Client: The target is a single-stranded DNA-binding protein from Selenomonas, and the binder is a nanobody. Residues are numbered sequentially along each chain as shown, not by an antibody scheme.
Target: MNIWSGSGRLTKEPEVRYTKAGTCVCRLNIAVDDGYGEKKQTYFLPVTVWDKFGEVCSRSLVKGQKVTIAGKIAQHSYEKDGMKRSAIEIIAREVEFGEKPKGYTGSMDDDGREIPGHIVSDDDIPF
Starting binder: QVQLQESGGGLVQAGGSLRLSCAASAAINNRYAMGWYRQAPGKERAAAAAAFIGYKDYAADSVKGRFTISRDNAKNTVYLQMNSLKPEDTAVYYCAAYLLRYGGEEYWGQGTQVTVSS

Modelled complex:
């Protein structure tokens, strides 16, 4: 069993990249609070959203917006500065959109016909 | 299954305004992204060829703030307010709903024609 669920707020705008096969990879960076008062901890968690689901999330969510996510934890390895490294990420299976940040007026992206982004290899998606 | 019906299209002169409506047959909640797309003249009326405008509660962007998306919860309806229309805005406009999960289904309306004359 590999399940993660939680709620948080986006710390920045969604980031989008495409694999060589044209598959969308969307990164959501969320701040998740756990606990109360002086015992409160804030975790900064990377969430990956694939394919059409990722495209929709990238065009719908804004910095500071609350989300509730259900998914799983995945780990991957990569190399940086000649060193092998590993990172943990959440792979989203479901997202529920929450409240937008105060003062949001509702602006639209001008990307229309195609999802913006750059083609990357699957080996180079470290986020 | 969700059924979507667009209305409010028609002929308008450049500089004019229109409001498009999208009525959903079932309650749309925070588990759905509601969006607007358009297909330019001479293109197939297929969702895959339609250009993205925006989702419910998020601004459509192709027109630099001329378009505004809003909703009426009591009527289960999403609106696209189009102002300062230009001939290049001539298209079939579609409403769509996407279930916010991996492999989620996407539902489309039949489209409504907007024609902007010069």
């Amino acid at each position: 069993m590999n399940i993660w669920s939680g709620s948080g707020r986006l710390t920045k705008e969604p980031e989008v990249r495409y694999t060589k096969a044209g598959t969308c990879v969307c990164r959501l960076n969320i701040a998740v609070d756990d606990g109360y008062g002086e015992k409160k901890q804030t975790y900064f968690l990377p969430v990956t959203v694939w394919d059409k689901f990722g495209e929709v999330c990238s065009r719908s969510l804004v910095k500071g917006q609350k989300v509730t996510i259900a998914g799983k934890i995945a780990q991957h390895s990569y190399e940086k500065d000649g060193m092998k490294r590993s990172a943990i990420e959440i792979i989203a299976r479901e997202v529920e959109f929450g409240e937008k940040p105060k003062g949001y007026t509702g602006s639209m992206d001008d990307d229309g016909r195609e999802i913006p982004g750059h083609i990357v290899s699957d080996d180079d998606i470290p986020f | 299954q969700v059924q979507l019906q667009e209305s409010g299209g028609g002929l308008v002169q450049a500089g004019g305004s229109l409001r498009l409506s999208c009525a959903a047959s079932a309650a749309i909640n925070n588990r759905y992204a509601m969006g607007w797309y358009r297909q330019a003249p001479g293109k197939e009326r297929a969702a895959a060829a339609a250009a993205f405008i925006g989702y419910k509660d998020y601004a459509a962007d192709s027109v630099k703030g001329r378009f505004t998306i809003s909703r009426d919860n009591a009527k289960n309806t999403v609106y696209l307010q189009m102002n300062s229309l230009k001939p290049e805005d001539t298209a079939v406009y579609y409403c769509a709903a996407y279930l916010l999960r991996y492999g989620g289904e996407e539902y489309w309306g039949q489209g409504t024609q907007v024609t902007v004359s010069s």
Are its structures and outcomes measured?

Consultant: No. Every structure and every binding outcome here is computed, not measured, and could be wrong. I call the best design so far "the parent"; for now that is the starting binder.

Client: The first trial pairs F to V at position 52 with D to N at position 57, both in CDR2, the binder's second loop. F52 lies against the target's R59, while D57 only grazes the target's K100 and Y104. Would you expect the pair to help this binder engage the target?

Consultant: Predicted engagement seems unaffected, so the parent stays. The modelled pose shifts. V52 has no lasting contact with the target, but N57 hydrogen-bonds to Y104 and also touches G106 and M108. A loss at one position may be offsetting a gain at the other, though the pair can't show that.

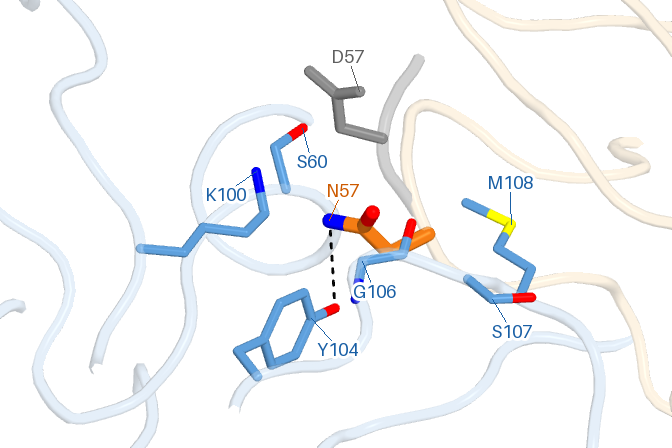
Close-up of D57N, with the old side chain in gray, the new one in orange and target residues, including K100, Y104 and M108, in blue. In every panel, a dashed line is a polar contact in that particular model; the text counts only contacts that most of the models share.

Client: Next is K to Y at position 56, also in CDR2. K56 has no lasting contact with the target. How is the thermodynamic favourability of binding affected?

Consultant: It is predicted to be unaffected, and the parent stays. Y56 now rests on the target's K100, and after a shift in pose the binder's A33 and L100 touch F97 and V95. Tyrosine removes a positive charge near a lysine, which seems sensible chemistry, but alone it brings no predicted gain.

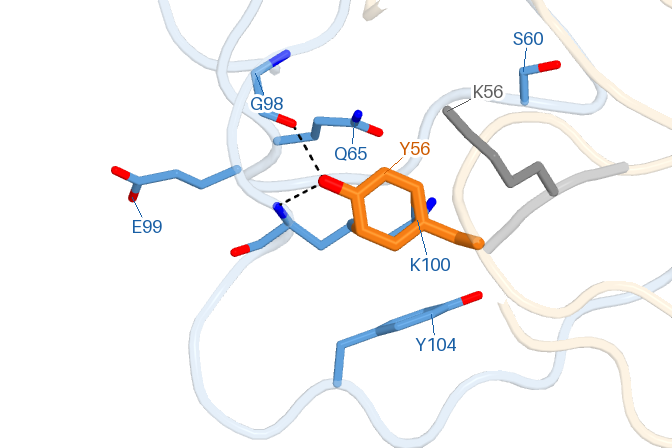
Close-up of K56Y, with target residues including S60, K100 and Y104.

Client: Now CDR3, the third loop: Y to V at position 98. Y98 sits against K52, F53 and V56 of the target. Does this substitution weaken the interaction between the binder and the target?

Consultant: Yes, it is predicted to weaken it severely, so the parent stays. The model no longer settles on a reliable placement, so I can't read any new contacts. Valine is greasy but much smaller than tyrosine and has no ring, so it probably fills this site poorly.

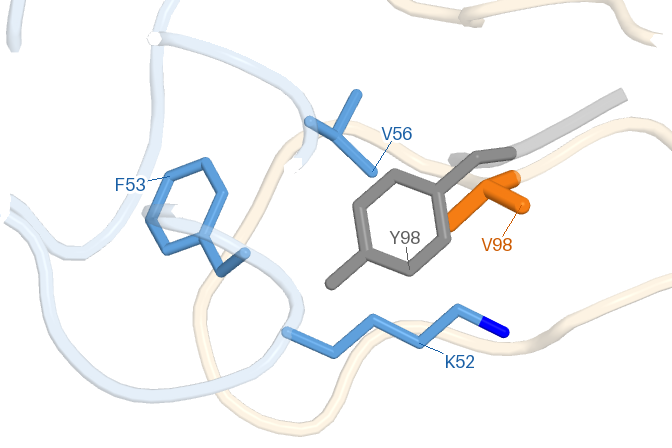
Close-up of Y98V, with target residues K52, F53 and V56.

Client: The next trial combines K to Y at position 56 with D to N at position 57. In the parent, K56 has no lasting contact and D57 only brushes K100 and Y104. Good or bad for binding?

Consultant: Good: the pair is predicted to bind better, and it becomes the parent. Y56 rests on K100. N57 hydrogen-bonds through its side chain to Q65 and to the backbone of S60, and through its own backbone to Y104. Y58 now touches R59. The likely reason is that the loop swaps one charged and one barely used side chain for two that both engage the target. D57N hasn't been tried alone, so its share is unknown.

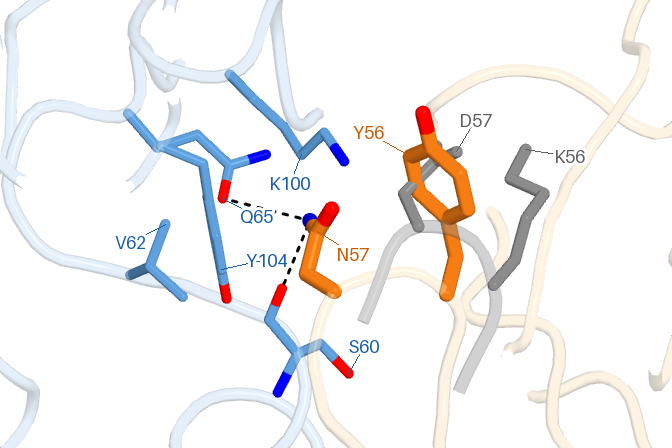
Close-up of K56Y and D57N, with target residues including S60, Q65, K100 and Y104.

Client: From that new parent, take Y to T at position 55 in CDR2. Y55 lies on V56 and R59 of the target. With respect to the target, is this variant predicted to be an improvement on the parent?

Consultant: No, the two are predicted to be roughly equal, and the parent stays. T55 gives up the broad ring contact, but its side chain hydrogen-bonds to the backbone of R59. N57 also reaches V62, and L100 trades V95 for F53. The new polar contact may make up for the lost ring.

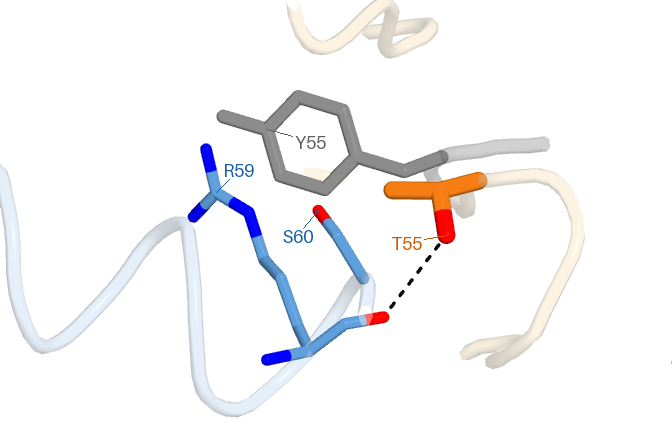
Close-up of Y55T, with target residues R59 and S60.

Client: Then R to M at position 31 in CDR1, the first loop, together with Y to F at position 98. R31 lies against the target's E96. Y98 touches K52, F53 and V56, and its side chain hydrogen-bonds to the backbone of F53. Does this give the target a stronger partner than the parent?

Consultant: No, a far weaker one by prediction, so the parent stays. The modelled placement is too uncertain to list new contacts. Methionine removes a positive charge facing a glutamate, and phenylalanine removes the hydroxyl of Y98. Either loss could matter, and this trial can't separate them.

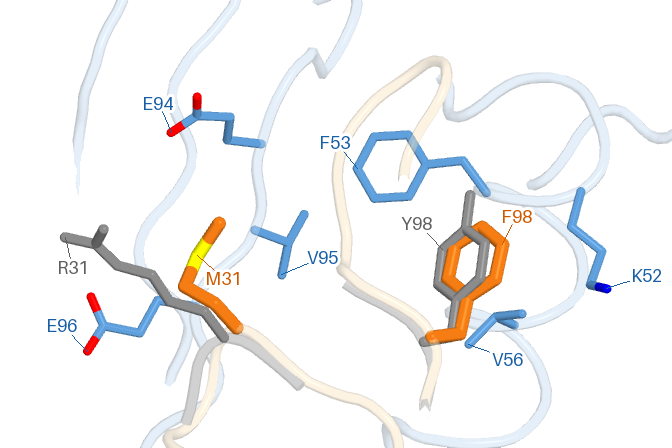
Close-up of Y98F and R31M, with target residues including K52, F53, V56 and E96.

Client: Next, N to T at position 30 in CDR1 with L to Q at position 100 in CDR3. N30 touches E96 and F97 and hydrogen-bonds to the backbone of F97. L100 sits on V95 and F97, with a backbone-to-backbone hydrogen bond to V95. Would you expect the pair to help the binder engage the target?

Consultant: No, it is predicted to hinder engagement badly, and the parent stays. Again the model gives no trustworthy pose. One plausible cause is a polar glutamine where a greasy leucine met V95 and F97, but N30T may share the blame.

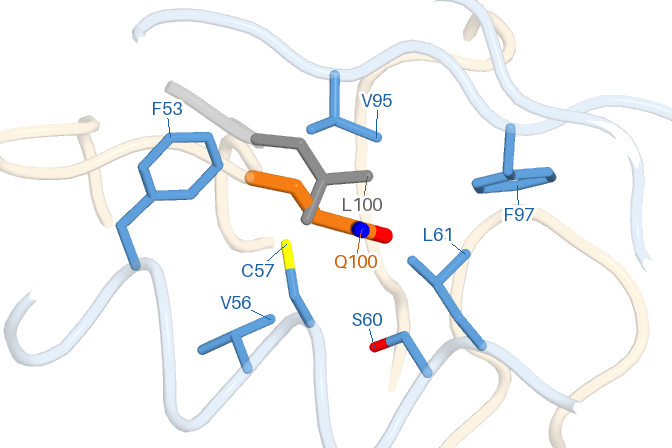
Close-up of L100Q, with target residues including F53, V95 and F97.

Client: Now I to V at position 53 and G to A at position 54, both in CDR2. Neither old residue has a lasting contact with the target. How is the favourability of binding affected?

Consultant: It is predicted to go up, and this pair joins the parent. V53 and A54 don't touch the target either. Elsewhere N57 gains V62, L100 trades V95 for F53, and Y102 gains F127 but loses its hydrogen bond to D51. These mixed changes don't clearly explain the gain. An indirect effect on the loop is possible, but unproven.

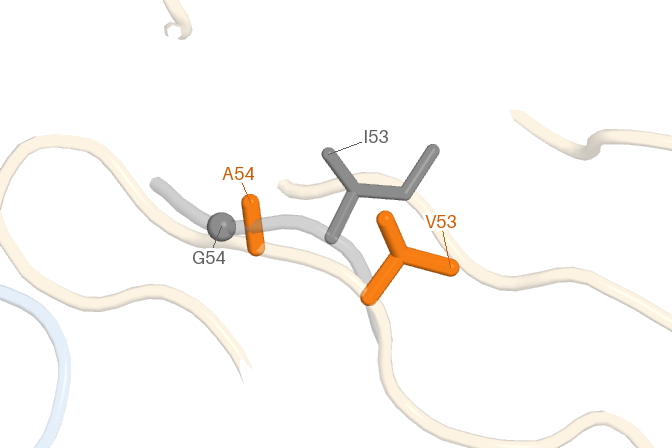
Close-up of I53V and G54A, with no target residue near enough to be drawn.

Client: From this parent, F to M at position 52 comes with L to R at position 100. F52 rests on R59. L100 touches F53 and F97 and keeps its backbone bond to V95. Does the pair weaken the interaction?

Consultant: Yes, it is predicted to weaken it greatly, so the parent stays. No dependable pose comes out of the model. Placing a charged arginine against two phenylalanines is the likelier problem, though F52M hasn't been separated from it.

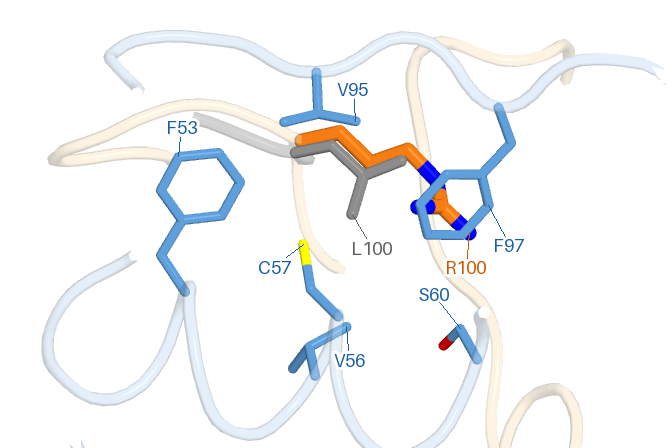
Close-up of L100R, with target residues including F53, V95 and F97.

Client: Position 55 again, this time Y to R. Y55 covers V56 and R59. Good or bad for binding?

Consultant: Bad, and by a wide margin in the prediction; the parent stays. R55 still touches R59 but no longer V56. Y102 regains a hydrogen bond to D51 and loses F127. The likely trouble is two positive charges side by side, which the uncharged threonine tried here earlier avoids.

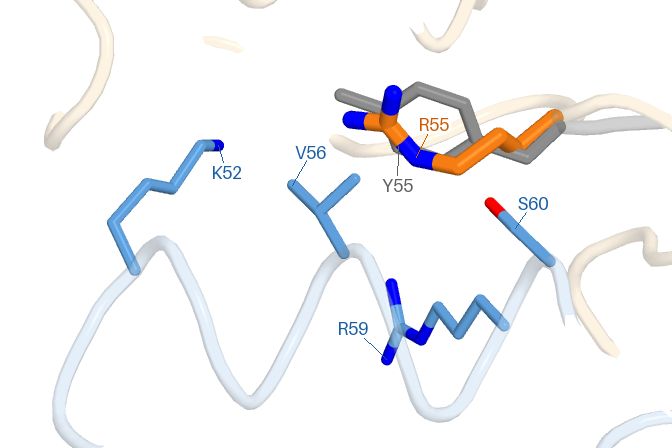
Close-up of Y55R, with target residues including V56 and R59.

Client: Next, F to D at position 52 with L to P at position 100. As before, F52 rests on R59, and L100 touches F53 and F97 and bonds to V95 through its backbone. Is this variant predicted to be an improvement on the parent?

Consultant: No, it is predicted to be a large step backward, and the parent stays. D52 does form a salt bridge with R59, and P100 keeps every contact L100 had. The losses are elsewhere: N30's backbone bond to F97, R31's contact with E96 and N57's hydrogen bond to K100. The new salt bridge evidently doesn't make up for the rest, and the contacts don't say which substitution does the harm.

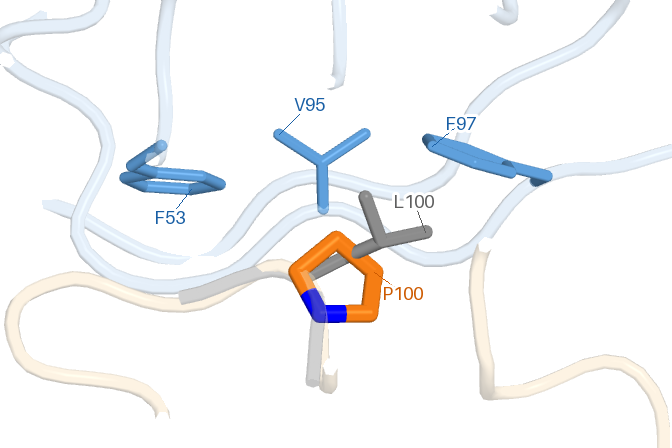
Close-up of L100P, with target residues F53, V95 and F97.

Client: Then Y to W at position 58 in CDR2, where Y58 lies on R59. Does this give the target a stronger partner than the parent?

Consultant: No, a weaker one is predicted, so the parent stays. W58 still lies on R59, but Y55 loses both V56 and R59, and N57 loses its bond to K100. The bulkier tryptophan may be crowding its neighbours.

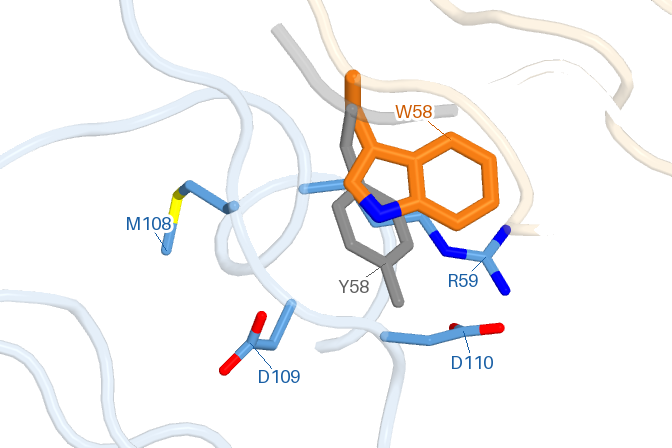
Close-up of Y58W, with target residues including R59 and M108.

Client: Back to position 98, now Y to H. Y98 touches K52, F53 and V56 and hydrogen-bonds to the backbone of F53. Would you expect this to help?

Consultant: No, it should hinder engagement, according to the prediction, and the parent stays. H98 keeps only the contact with V56. Histidine has a ring, but a smaller and more polar one, so it probably suits this mostly greasy site less well.

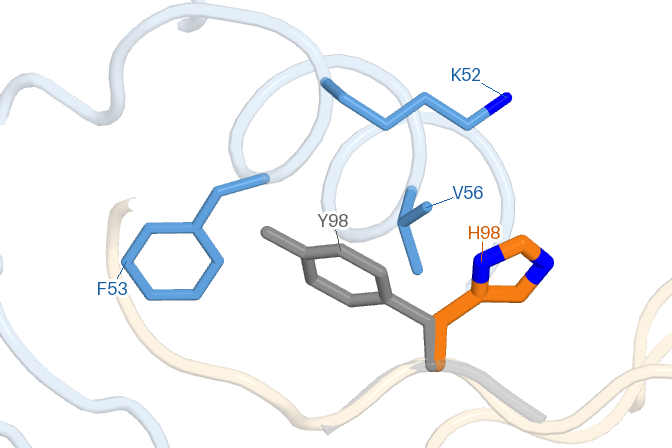
Close-up of Y98H, with target residues K52, F53 and V56.

Client: What about Y to I at position 98 with Y to L at position 102, both in CDR3? Y98 has the contacts just described. Y102 touches W50, F53, P126 and F127, and its backbone bonds to that of R93. How is favourability affected?

Consultant: It is predicted to go down sharply, and the parent stays. I98 touches only V56. L102 keeps F53 and the backbone bond, and L100 loses F53. Two aromatic rings have gone, and the greasy replacements cover less of the target, which probably explains the drop. The trial doesn't divide the loss between them.

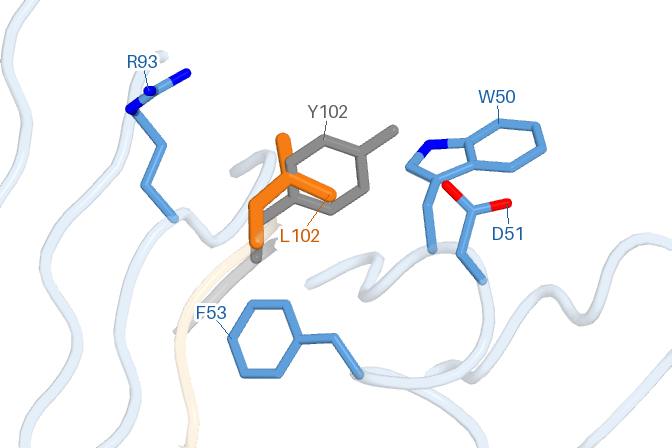
Close-up of Y102L, with target residues W50, D51, F53 and R93.

Client: Now F to V at position 52 on its own. F52 lies on R59. Does it weaken the interaction?

Consultant: No, the interaction is predicted to tighten, and F52V joins the parent. V52 hardly meets R59, but Y56 gains backbone hydrogen bonds to R59 and Y104 and a contact with S60. N57 loses its bonds to S60 and K100, and Y102 loses F127. Perhaps the smaller side chain leaves Y56 room to settle. That would fit the first trial, where F52V brought no net gain while position 56 was still lysine.

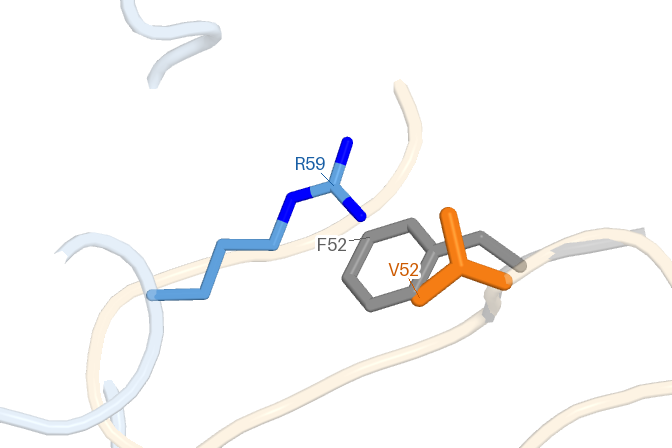
Close-up of F52V, with target residue R59.

Client: From here, A to V at position 33 in CDR1 joins N to P at position 57. A33 touches F97. N57's side chain hydrogen-bonds to E13 and to the backbone of L61, its backbone pairs with R59, and it also touches S60 and V62. Good or bad for binding?

Consultant: Bad, with a large predicted loss, so the parent stays. V33 touches V56 as well as F97, but P57 only grazes K100. R31 also loses its salt bridge with E96, while Y58 gains Y104 and D61 bonds to S107. Proline has no polar side chain to replace asparagine's hydrogen bonds, which is the likelier cause, though A33V came with it.

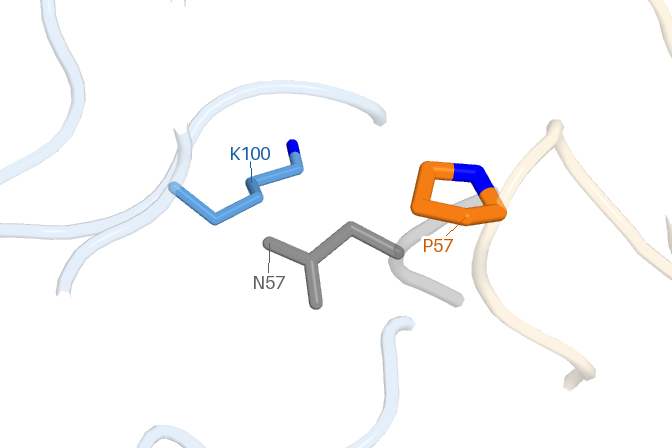
Close-up of N57P, with target residue K100.

Client: And Y to R at position 56? Y56 lies on S60 and K100, and its backbone hydrogen-bonds to R59, Y104 and S107. Is this variant predicted to be an improvement on the parent?

Consultant: No, it is predicted to be a step backward, and the parent stays. R56 keeps the backbone bond to R59 but now holds a positive charge close to K100, and R31 loses its salt bridge with E96. Repulsion between like charges is the probable reason.

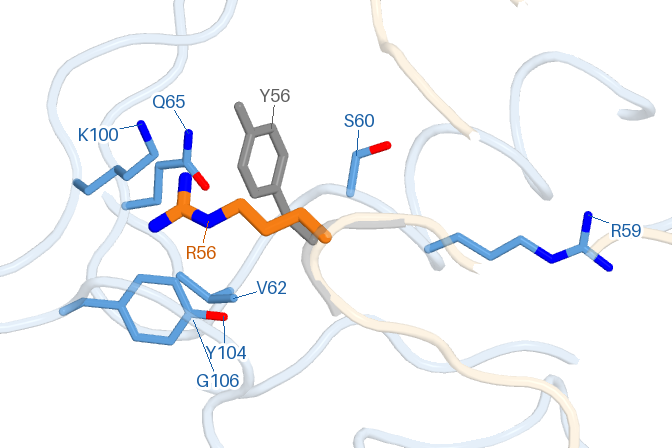
Close-up of Y56R, with target residues including R59, S60, K100 and Y104.

Client: Which design stands at the end?

Consultant: The parent from the F52V trial. It carries F52V, I53V, G54A, K56Y and D57N, and is predicted to bind far better than the starting binder.
Final binder: QVQLQESGGGLVQAGGSLRLSCAASAAINNRYAMGWYRQAPGKERAAAAAAVVAYYNYAADSVKGRFTISRDNAKNTVYLQMNSLKPEDTAVYYCAAYLLRYGGEEYWGQGTQVTVSS

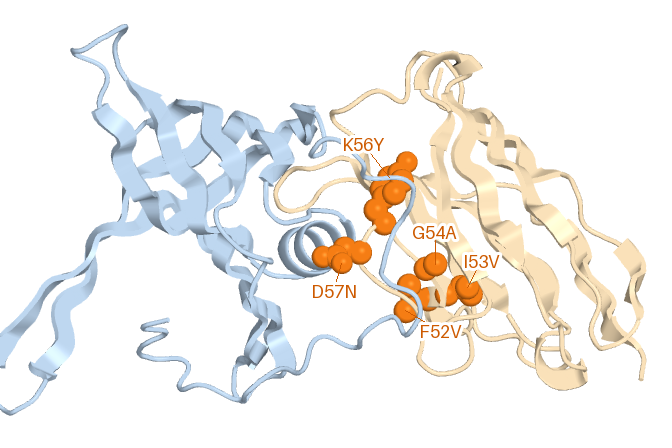
The whole final complex, with the target in pale blue, the binder in pale orange and the side chains that differ from the start as orange spheres.

Client: So what does this target want from a binder?

Consultant: The predictions favor a greasy, aromatic CDR3 set against F53, V56 and F97 of the target. Position 98 is the clearest case: tyrosine beats valine and histidine, each tried alone, and phenylalanine and isoleucine also failed, though in company. Keep leucine at 100; glutamine, arginine and proline all came with large losses, but never alone. Y102 adds contacts with W50 and F53, and its one replacement was also paired.

In CDR2, the predictions favor uncharged side chains facing the basic residues R59 and K100. Position 55 accepts tyrosine or threonine but not arginine. Position 56 suits tyrosine better than arginine, and the gain from lysine appeared only alongside N57. Asparagine at 57 offers many hydrogen bonds, while proline is a poor bet. Position 58 prefers tyrosine to tryptophan. Valine at 52 helps once Y56 and N57 are present, and V53 with A54 helps for reasons the contacts leave open.

At the edges, R31 faces E96 and E106 pairs with K52. Opposite charges make both worth keeping, though R31 was never changed alone and E106 never changed at all. Above all, avoid placing positive charge beside R59 or K100, shrinking the ring at 98, or judging a substitution by a single new contact: the salt bridge from D52 came with a much weaker predicted binder.